Reading a minibinder's interface, swap by swap

The starting design is an 88-residue minibinder that lays its third and fourth helices, and the loop between them, across a stretch of the target made largely of strands. The target is a C-type lysozyme inhibitor domain-containing protein from Rhodospirillales, possibly just one domain of it.

Target: MKILFFTFSFLFFISTVKAGSVDGRAILCKSSKQIDQDNPWRGYFFEKGQVFSLHIHGYDTIKLKLGNYSYGGGTKYIVWGRYRQTLDRKTLKLNDATCSLSSKDKIKTFLNQIITRAKIENKL

Starting design: SEEEDEEEAEKILQAMKAFIKKNPDVAQFADRFERVMSSGLSKRSKKRVLNKAFKALAAFYSDDDGPAMSSEDEEEFISLMSRMRRFQ

Here is the predicted structure of the unmutated complex.
């Protein structure tokens, strides 16, 4: 019984250090591209080993499933998609964009505030 | 001008049709776009149909258990959303 107990403890510690370390986390990124100036905000959140994005279209928030993420450079990067979108975990750079740490709920609230402001400003 | 707006609308419709053709999981939307492309609808009506089509595509890819959108397709989809927004 003691040998089984130590084995389970070792496996648990290894899993805790690696697995799920980014799940439940989110980032908020701002695009500098000219085409995105009307709504430059892109949120990303990580759940169940998947990446999702959050965008605004009209008066709605849009969620898109982007697929599984993996680790790169050991654990330095989070990578997803065919063209390897690469997030640096220390700097929060997503490719060339700089992002800020946030949460799914905070990002949804922020995007909804933008929508509410747009509804007030659009008289028709 | 009205001619420039109609050209931009046609380009957006063609780009959306091309997006659907690349993604067989959303083939069911092809008929909707075909009807819009062949219609005599006003600019405002075509814009309304395109917005509804974007919402339907987004809903399809928002399902946690459904197919994922590739990163190339995500960037193209976001670009189309931005063009649609400015087309208003």
């Amino acid at each position: 019984m003691k040998i089984l107990f130590f084995t389970f403890s070792f496996l648990f510690f290894i899993s805790t250090v690696k697995a799920g370390s980014v799940d439940g986390r989110a980032i908020l990124c701002k695009s500098s591209k000219q085409i995105d100036q009307d709504n430059p905000w892109r949120g990303y959140f990580f759940e169940k080993g998947q990446v999702f994005s959050l965008h605004i279209h009209g008066y709605d928030t849009i969620k898109l499933k982007l697929g599984n993420y993996s680790y790169g450079g050991g654990t330095k990067y989070i990578v997803w998609g065919r063209y390897r979108q690469t997030l640096d975990r220390k700097t929060l750079k997503l490719n060339d964009a700089t992002c800020s740490l946030s949460s799914k709920d905070k990002i949804k609230t922020f995007l909804n505030q933008i929508i509410t402001r747009a509804k007030i400003e659009n008289k028709l | 001008s009205e001619e420039e707006d109609e050209e931009e609308a046609e380009k957006i419709l063609q780009a959306m049709k091309a997006f659907i053709k690349k993604n067989p999981d959303v083939a069911q939307f092809a008929d909707r776009f075909e009807r819009v492309m062949s219609s005599g609808l006003s600019k405002r009506s075509k814009k309304r149909v395109l917005n509804k089509a974007f919402k339907a595509l987004a809903a399809f890819y928002s399902d946690d258990d459904g197919p994922a959108m590739s990163s190339e397709d995500e960037e193209e989809f976001i670009s189309l959303m931005s063009r649609m927004r400015r087309f208003q």

Helix 3 meets the target's His57, Asp60 and Ile62, the loop runs along its Lys65, and helix 4 reaches from its Tyr83 past His55 to Ile35. All structures and changes in binding here are computed, not measured. Each variant is built from the incumbent, the best design so far, and compared with it.

The binder's Ile78, in helix 4, rests against the target's Arg42 and His55. Would I78N make the binder better? Probably not; it is predicted to be worse. The variant cannot be placed reliably on the target, so its contacts are unknown. A polar amide may be a poor substitute for hydrocarbon against these side chains.

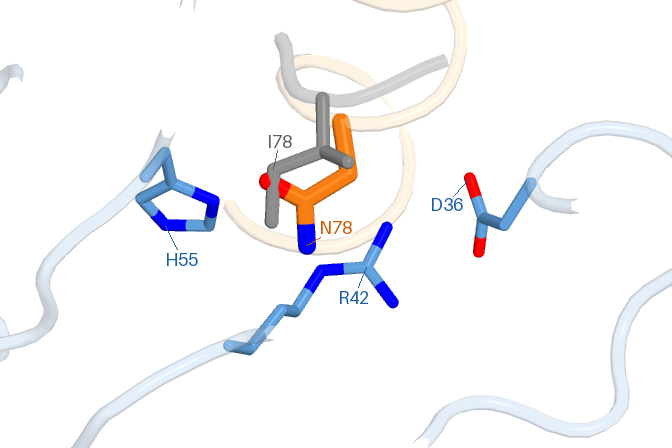
I78N near the target's Asp36, Arg42 and His55, with the old side chain gray, the new one orange and target residues blue. Throughout, dashed lines are the polar contacts of just the one model drawn; some don't hold up in repeat predictions, and the text doesn't count them.

The binder's Lys55 forms a salt bridge with the target's Asp60, while in helix 4 Glu72 lies against the target's Tyr83 and Arg85 only grazes the surface. What is the expected effect of K55M/E72D/R85M? It is expected to diminish binding, and the model settles on no clear arrangement. Methionine cannot keep the salt bridge, though any of the three swaps could be responsible.

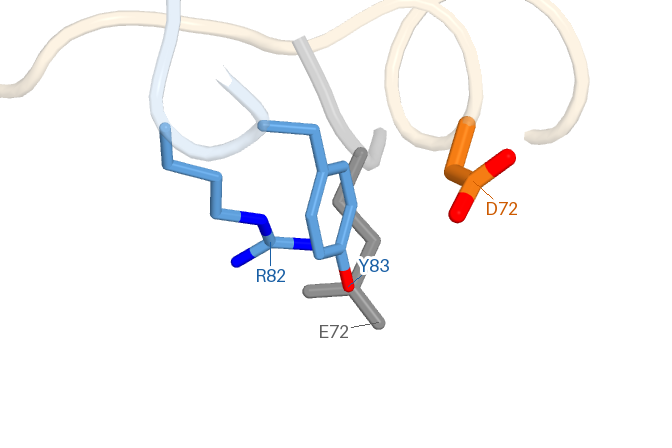
E72D near the target's Arg82 and Tyr83.

In helix 4, the binder's Glu74 hydrogen-bonds to the target's Ser53 and touches its Leu66, Phe77 leans on its Leu64, and Arg85 is peripheral. Does E74D/F77Y/R85K make a weaker binder? Yes, by prediction, with its position on the target uncertain. Even conservative swaps might matter: aspartate shortens the reach, and tyrosine adds a hydroxyl at a nonpolar contact.

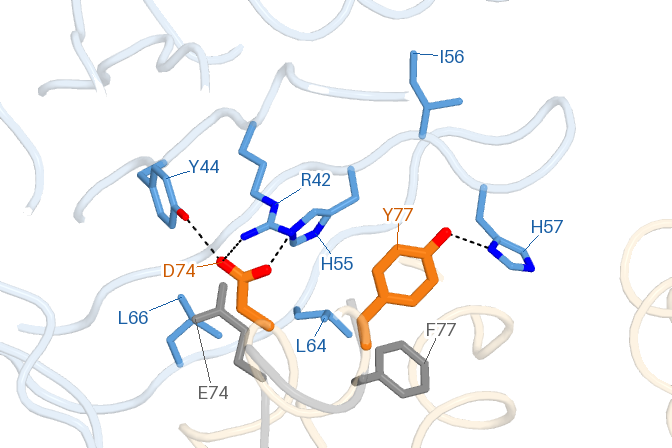
E74D and F77Y near the target's Arg42, Tyr44, His55, Leu64 and Leu66.

The binder's Ala58, in helix 3, touches the target's Ile62, the loop's Ala68 touches its Lys65 and Leu66, and Glu72 meets its Tyr83. Does A58Y/A68Y/E72F compromise binding? The prediction says it does, and offers no dependable placement. Three new rings, two replacing mere methyl groups, may crowd the interface.

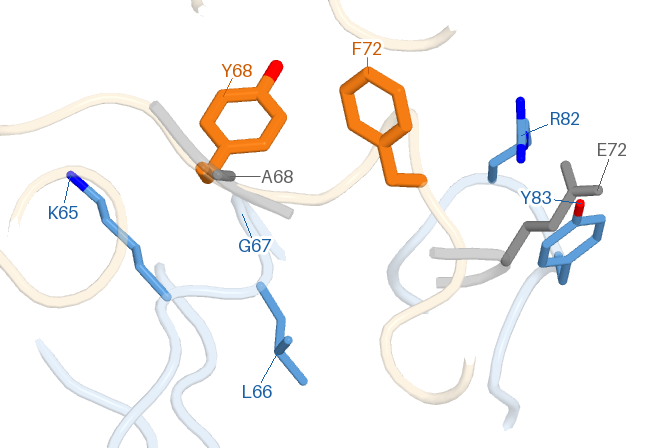
A68Y and E72F near the target's Lys65, Leu66, Arg82 and Tyr83.

The binder's Ser71, early in helix 4, hydrogen-bonds to the backbone of the target's Tyr83 and touches its Gln85. Which binds more strongly, S71G or the incumbent? The variant is predicted to be stronger, and takes over. Gly71 only brushes the target, while the binder's Glu74 switches its hydrogen bond from the target's Ser53 to Tyr44. Removing the side chain may let the helix settle differently.

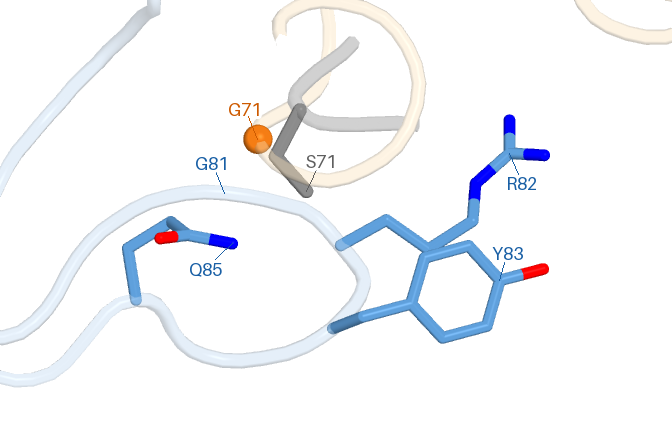
S71G near the target's Gly81, Arg82, Tyr83 and Gln85.

In the loop, the binder's Asp64 touches the target's Phe52, pairs with its Lys63 and makes a backbone hydrogen bond to its Lys65. Ala58 still meets the target's Ile62, and Glu74 its Tyr44 and Leu66. Would A58R/D64E/E74G improve the binder? Probably not; it is predicted to be far worse, with no trustworthy fit. Crowding at 58 or the empty space at 74 could contribute, but the effects cannot be separated.

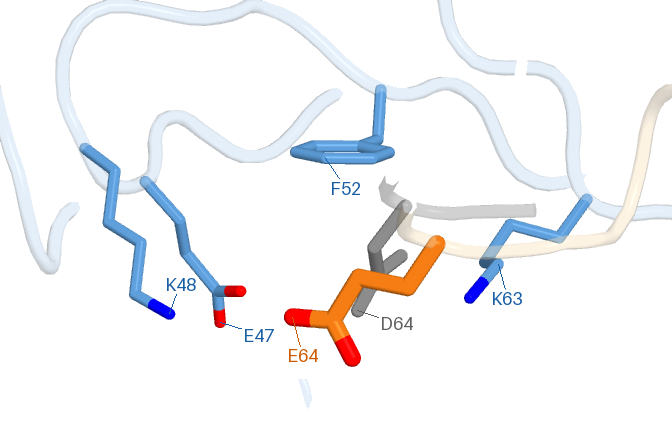
D64E near the target's Glu47, Lys48, Phe52 and Lys63.

The binder's Glu74 thus keeps its hydrogen bond to the target's Tyr44 and its contact with Leu66. What should E74H do? It is expected to enhance binding, and becomes the incumbent. His74 lies against the target's Leu66 without the Tyr44 bond. A largely neutral ring may suit this leucine better than a carboxylate, while offering more surface than aspartate or glycine.

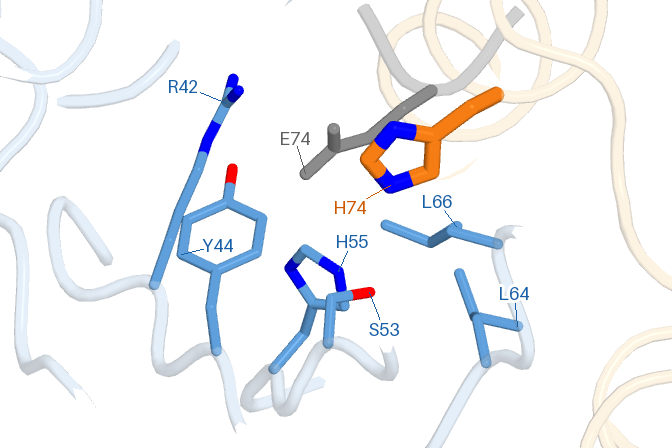
E74H near the target's Tyr44, Ser53, His55 and Leu66.

Along helix 4, the binder's Glu72 now pairs with the target's Arg82 and Glu75 with its Lys33, while Arg85 makes only glancing contact. Is E72W/E75F/R85F a weaker binder? Yes, far weaker in the prediction, which cannot locate it with confidence. Aromatic rings cannot replace two salt bridges, a plausible if unproven cause.

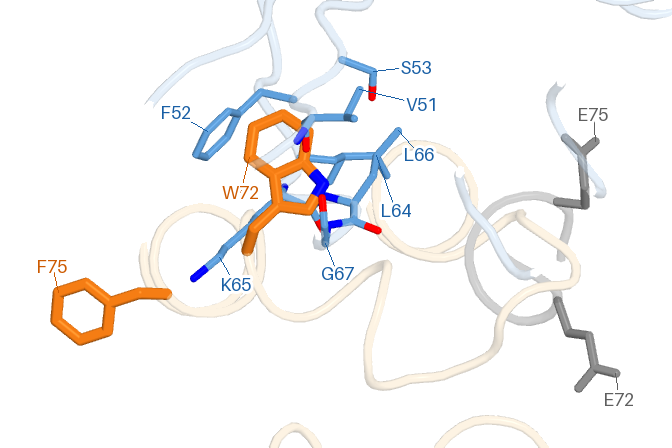
E72W and E75F, laid onto the earlier design's pose, near the target's Phe52, Leu64, Lys65 and Leu66.

The binder's Asp64 retains its contacts with the target's Phe52, Lys63 and Lys65, but also sits near the like charge of its Glu47. Does D64Q compromise binding? Yes, it is predicted to. Gln64 keeps the backbone bond and touches the target's Lys48 and Phe52, but has no salt bridge. Attraction to a nearby lysine may outweigh the repulsion.

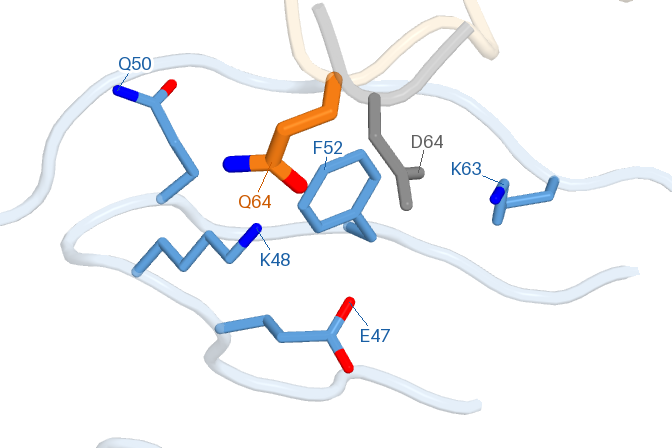
D64Q near the target's Glu47, Lys48, Phe52 and Lys63.

The binder's Glu75, in helix 4, still pairs with the target's Lys33. How does E75N rank against the incumbent? The incumbent is predicted to bind far more strongly. Asn75 merely skims the target's Arg42 and Gln85. Shorter and uncharged, it loses the salt bridge, which suggests that this basic patch favors an acid.

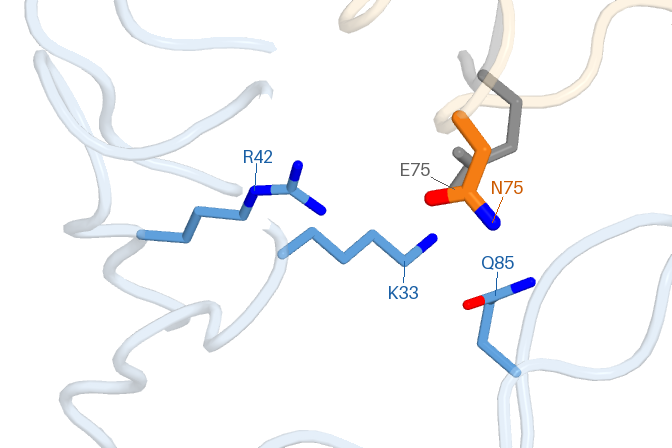
E75N near the target's Lys33, Arg42 and Gln85.

The binder's loop residue Gly66 makes a backbone hydrogen bond to the target's Lys65; in helix 4, Ile78 meets its His55 and Ser82 its Ile35. Would G66S/I78L/S82A be better? Probably, yes: predicted binding improves, and all three swaps carry forward. Ser66 keeps the bond, Leu78 touches the target's Arg42 as well as His55, and Ala82 stays on its Ile35, although the binder's Asp64 loses the target's Phe52 and Lys63. Leucine and alanine are nonpolar and favor helices, which may help, but no swap can claim the gain alone.

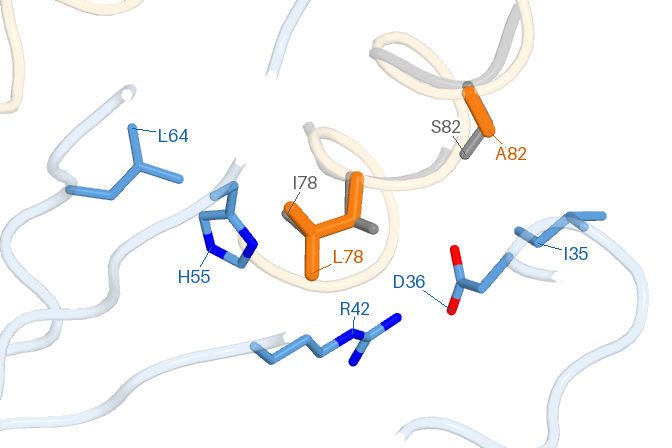
I78L and S82A near the target's Ile35, Arg42 and His55.

The binder's Met69, in the loop, covers the target's Leu64 and bonds backbone to backbone with its Lys65. What is the expected effect of M69G? It is expected to diminish binding greatly, leaving the placement unresolved. Glycine removes the hydrophobic contact and probably loosens the backbone that makes the bond.

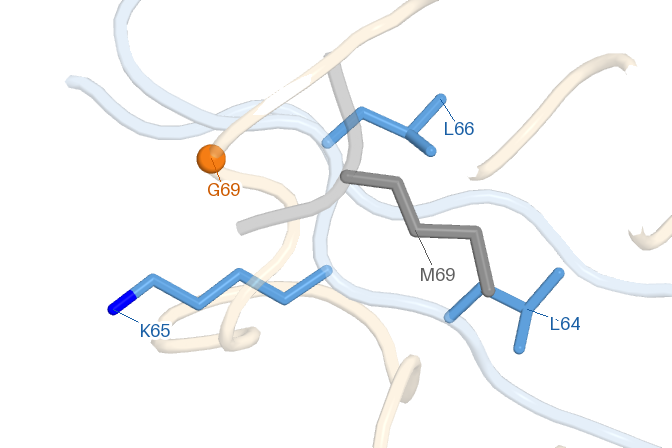
M69G, laid onto the earlier design's pose, near the target's Leu64, Lys65 and Leu66.

The binder's Met81, in helix 4, nestles against the target's His55 and His57. Does M81F make a weaker binder? Yes, the prediction is much weaker, with no convincing docked structure. Both side chains are hydrophobic, so shape is the likely issue: methionine can bend where a rigid ring cannot.

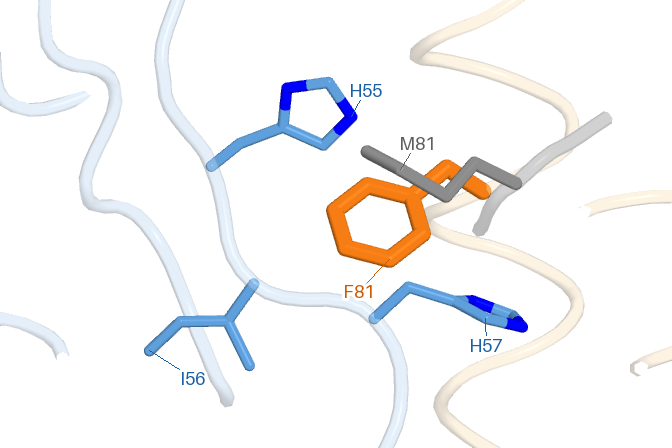
M81F near the target's His55, Ile56 and His57.

The binder's Phe54, in helix 3, contacts the target's His57, while Glu72 now touches its Arg84 and Ala82 its Ile35. Does F54Y/E72D/A82P compromise binding? Yes, severely by prediction, and where it sits is unclear. Proline disrupts helices and is an obvious suspect, though the other swaps may share the blame.

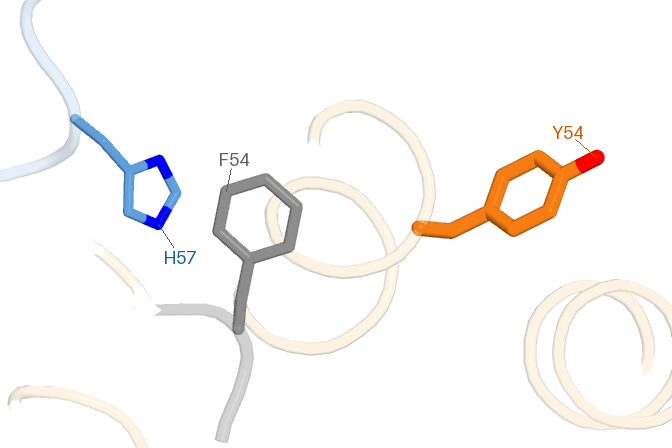
F54Y, laid onto the earlier design's pose, near the target's His57.

The binder's Arg35, in helix 2, has no lasting contact with the target. Asn51, in helix 3, hydrogen-bonds to the target's His57, which Met84 in helix 4 only grazes. Which is stronger, R35Q/N51D/M84F or the incumbent? The variant is predicted to be, and it takes over. Gln35 stays out of contact, Asp51 keeps the hydrogen bond, and Phe84 presses against the target's His57. The binder's Glu75 trades the target's Lys33 and Arg42 for Arg84, and Met81 trades its His55 for Ile62. Enclosing His57 more fully may explain the gain, though no swap is tested alone.

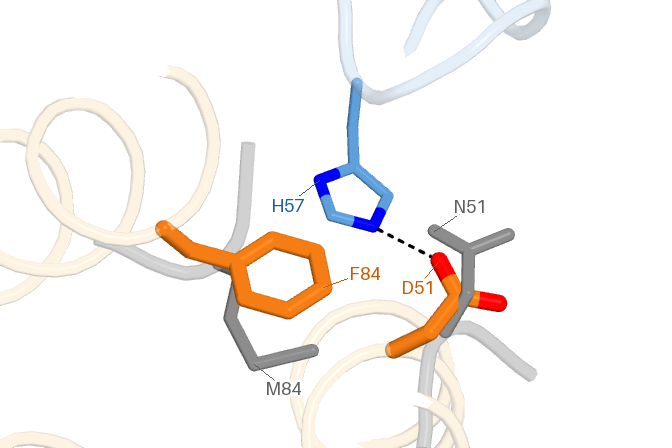
N51D and M84F near the target's His57.

The binder's Ala58 still sits against the target's Ile62. Would A58I make the binder better? Probably not; it is predicted to be far worse. Ile58 touches the target's His57 as well as Ile62, and a few contacts appear elsewhere, but the binder's Asp51 loses its bond to His57 and Lys55 loses both His57 and the target's Asp60. Extra bulk probably displaces helix 3, consistent with the poorer variants carrying tyrosine or arginine here.

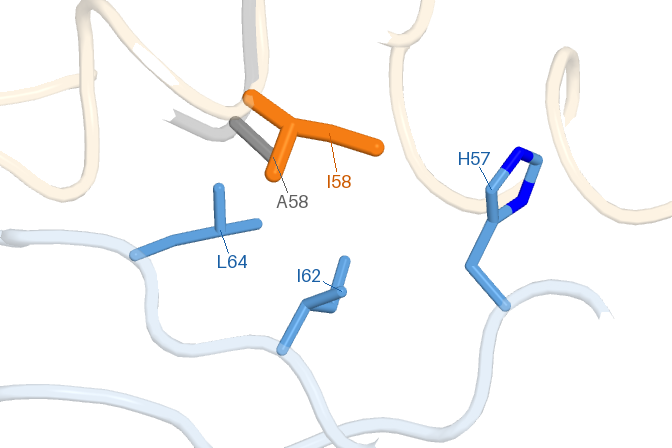
A58I near the target's His57, Ile62 and Leu64.

The best design overall carries R35Q/N51D/G66S/S71G/E74H/I78L/S82A/M84F. It is predicted to bind far better than the start, with a confidently modelled interface.

Final design: SEEEDEEEAEKILQAMKAFIKKNPDVAQFADRFEQVMSSGLSKRSKKRVLDKAFKALAAFYSDDDSPAMSGEDHEEFLSLMARFRRFQ

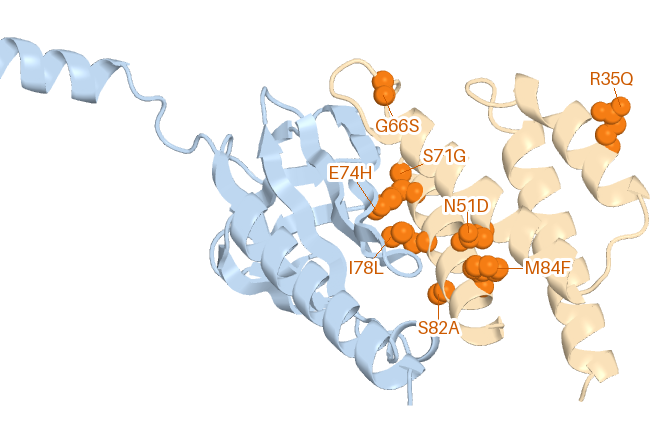
The final complex, with the target pale blue, the binder pale orange and the side chains that differ from the start as orange spheres.

The predictions favor a binder that surrounds the target's His57, here with a hydrogen bond from Asp51 and contacts from Phe54, flexible Met81 and Phe84. Nearby, the binder's Lys55 pairs with the target's Asp60, and position 58 does best small. The binder's Tyr61 and loop hold the target's Lys65 through backbone hydrogen bonds, while Met69 and Phe77 cover its Leu64.

Along helix 4, the models prefer glycine at 71, a nonpolar side chain at 78, and histidine at 74, which in the final complex touches the target's Leu66 and hydrogen-bonds to its Ser53 and His55. Acids suit binder positions 64 and 75, which finish paired with the target's Lys48 and Arg84. The predictions argue against neutralizing those acids, enlarging 58, stripping the side chain from 69, making 78 polar or putting a rigid ring at 81.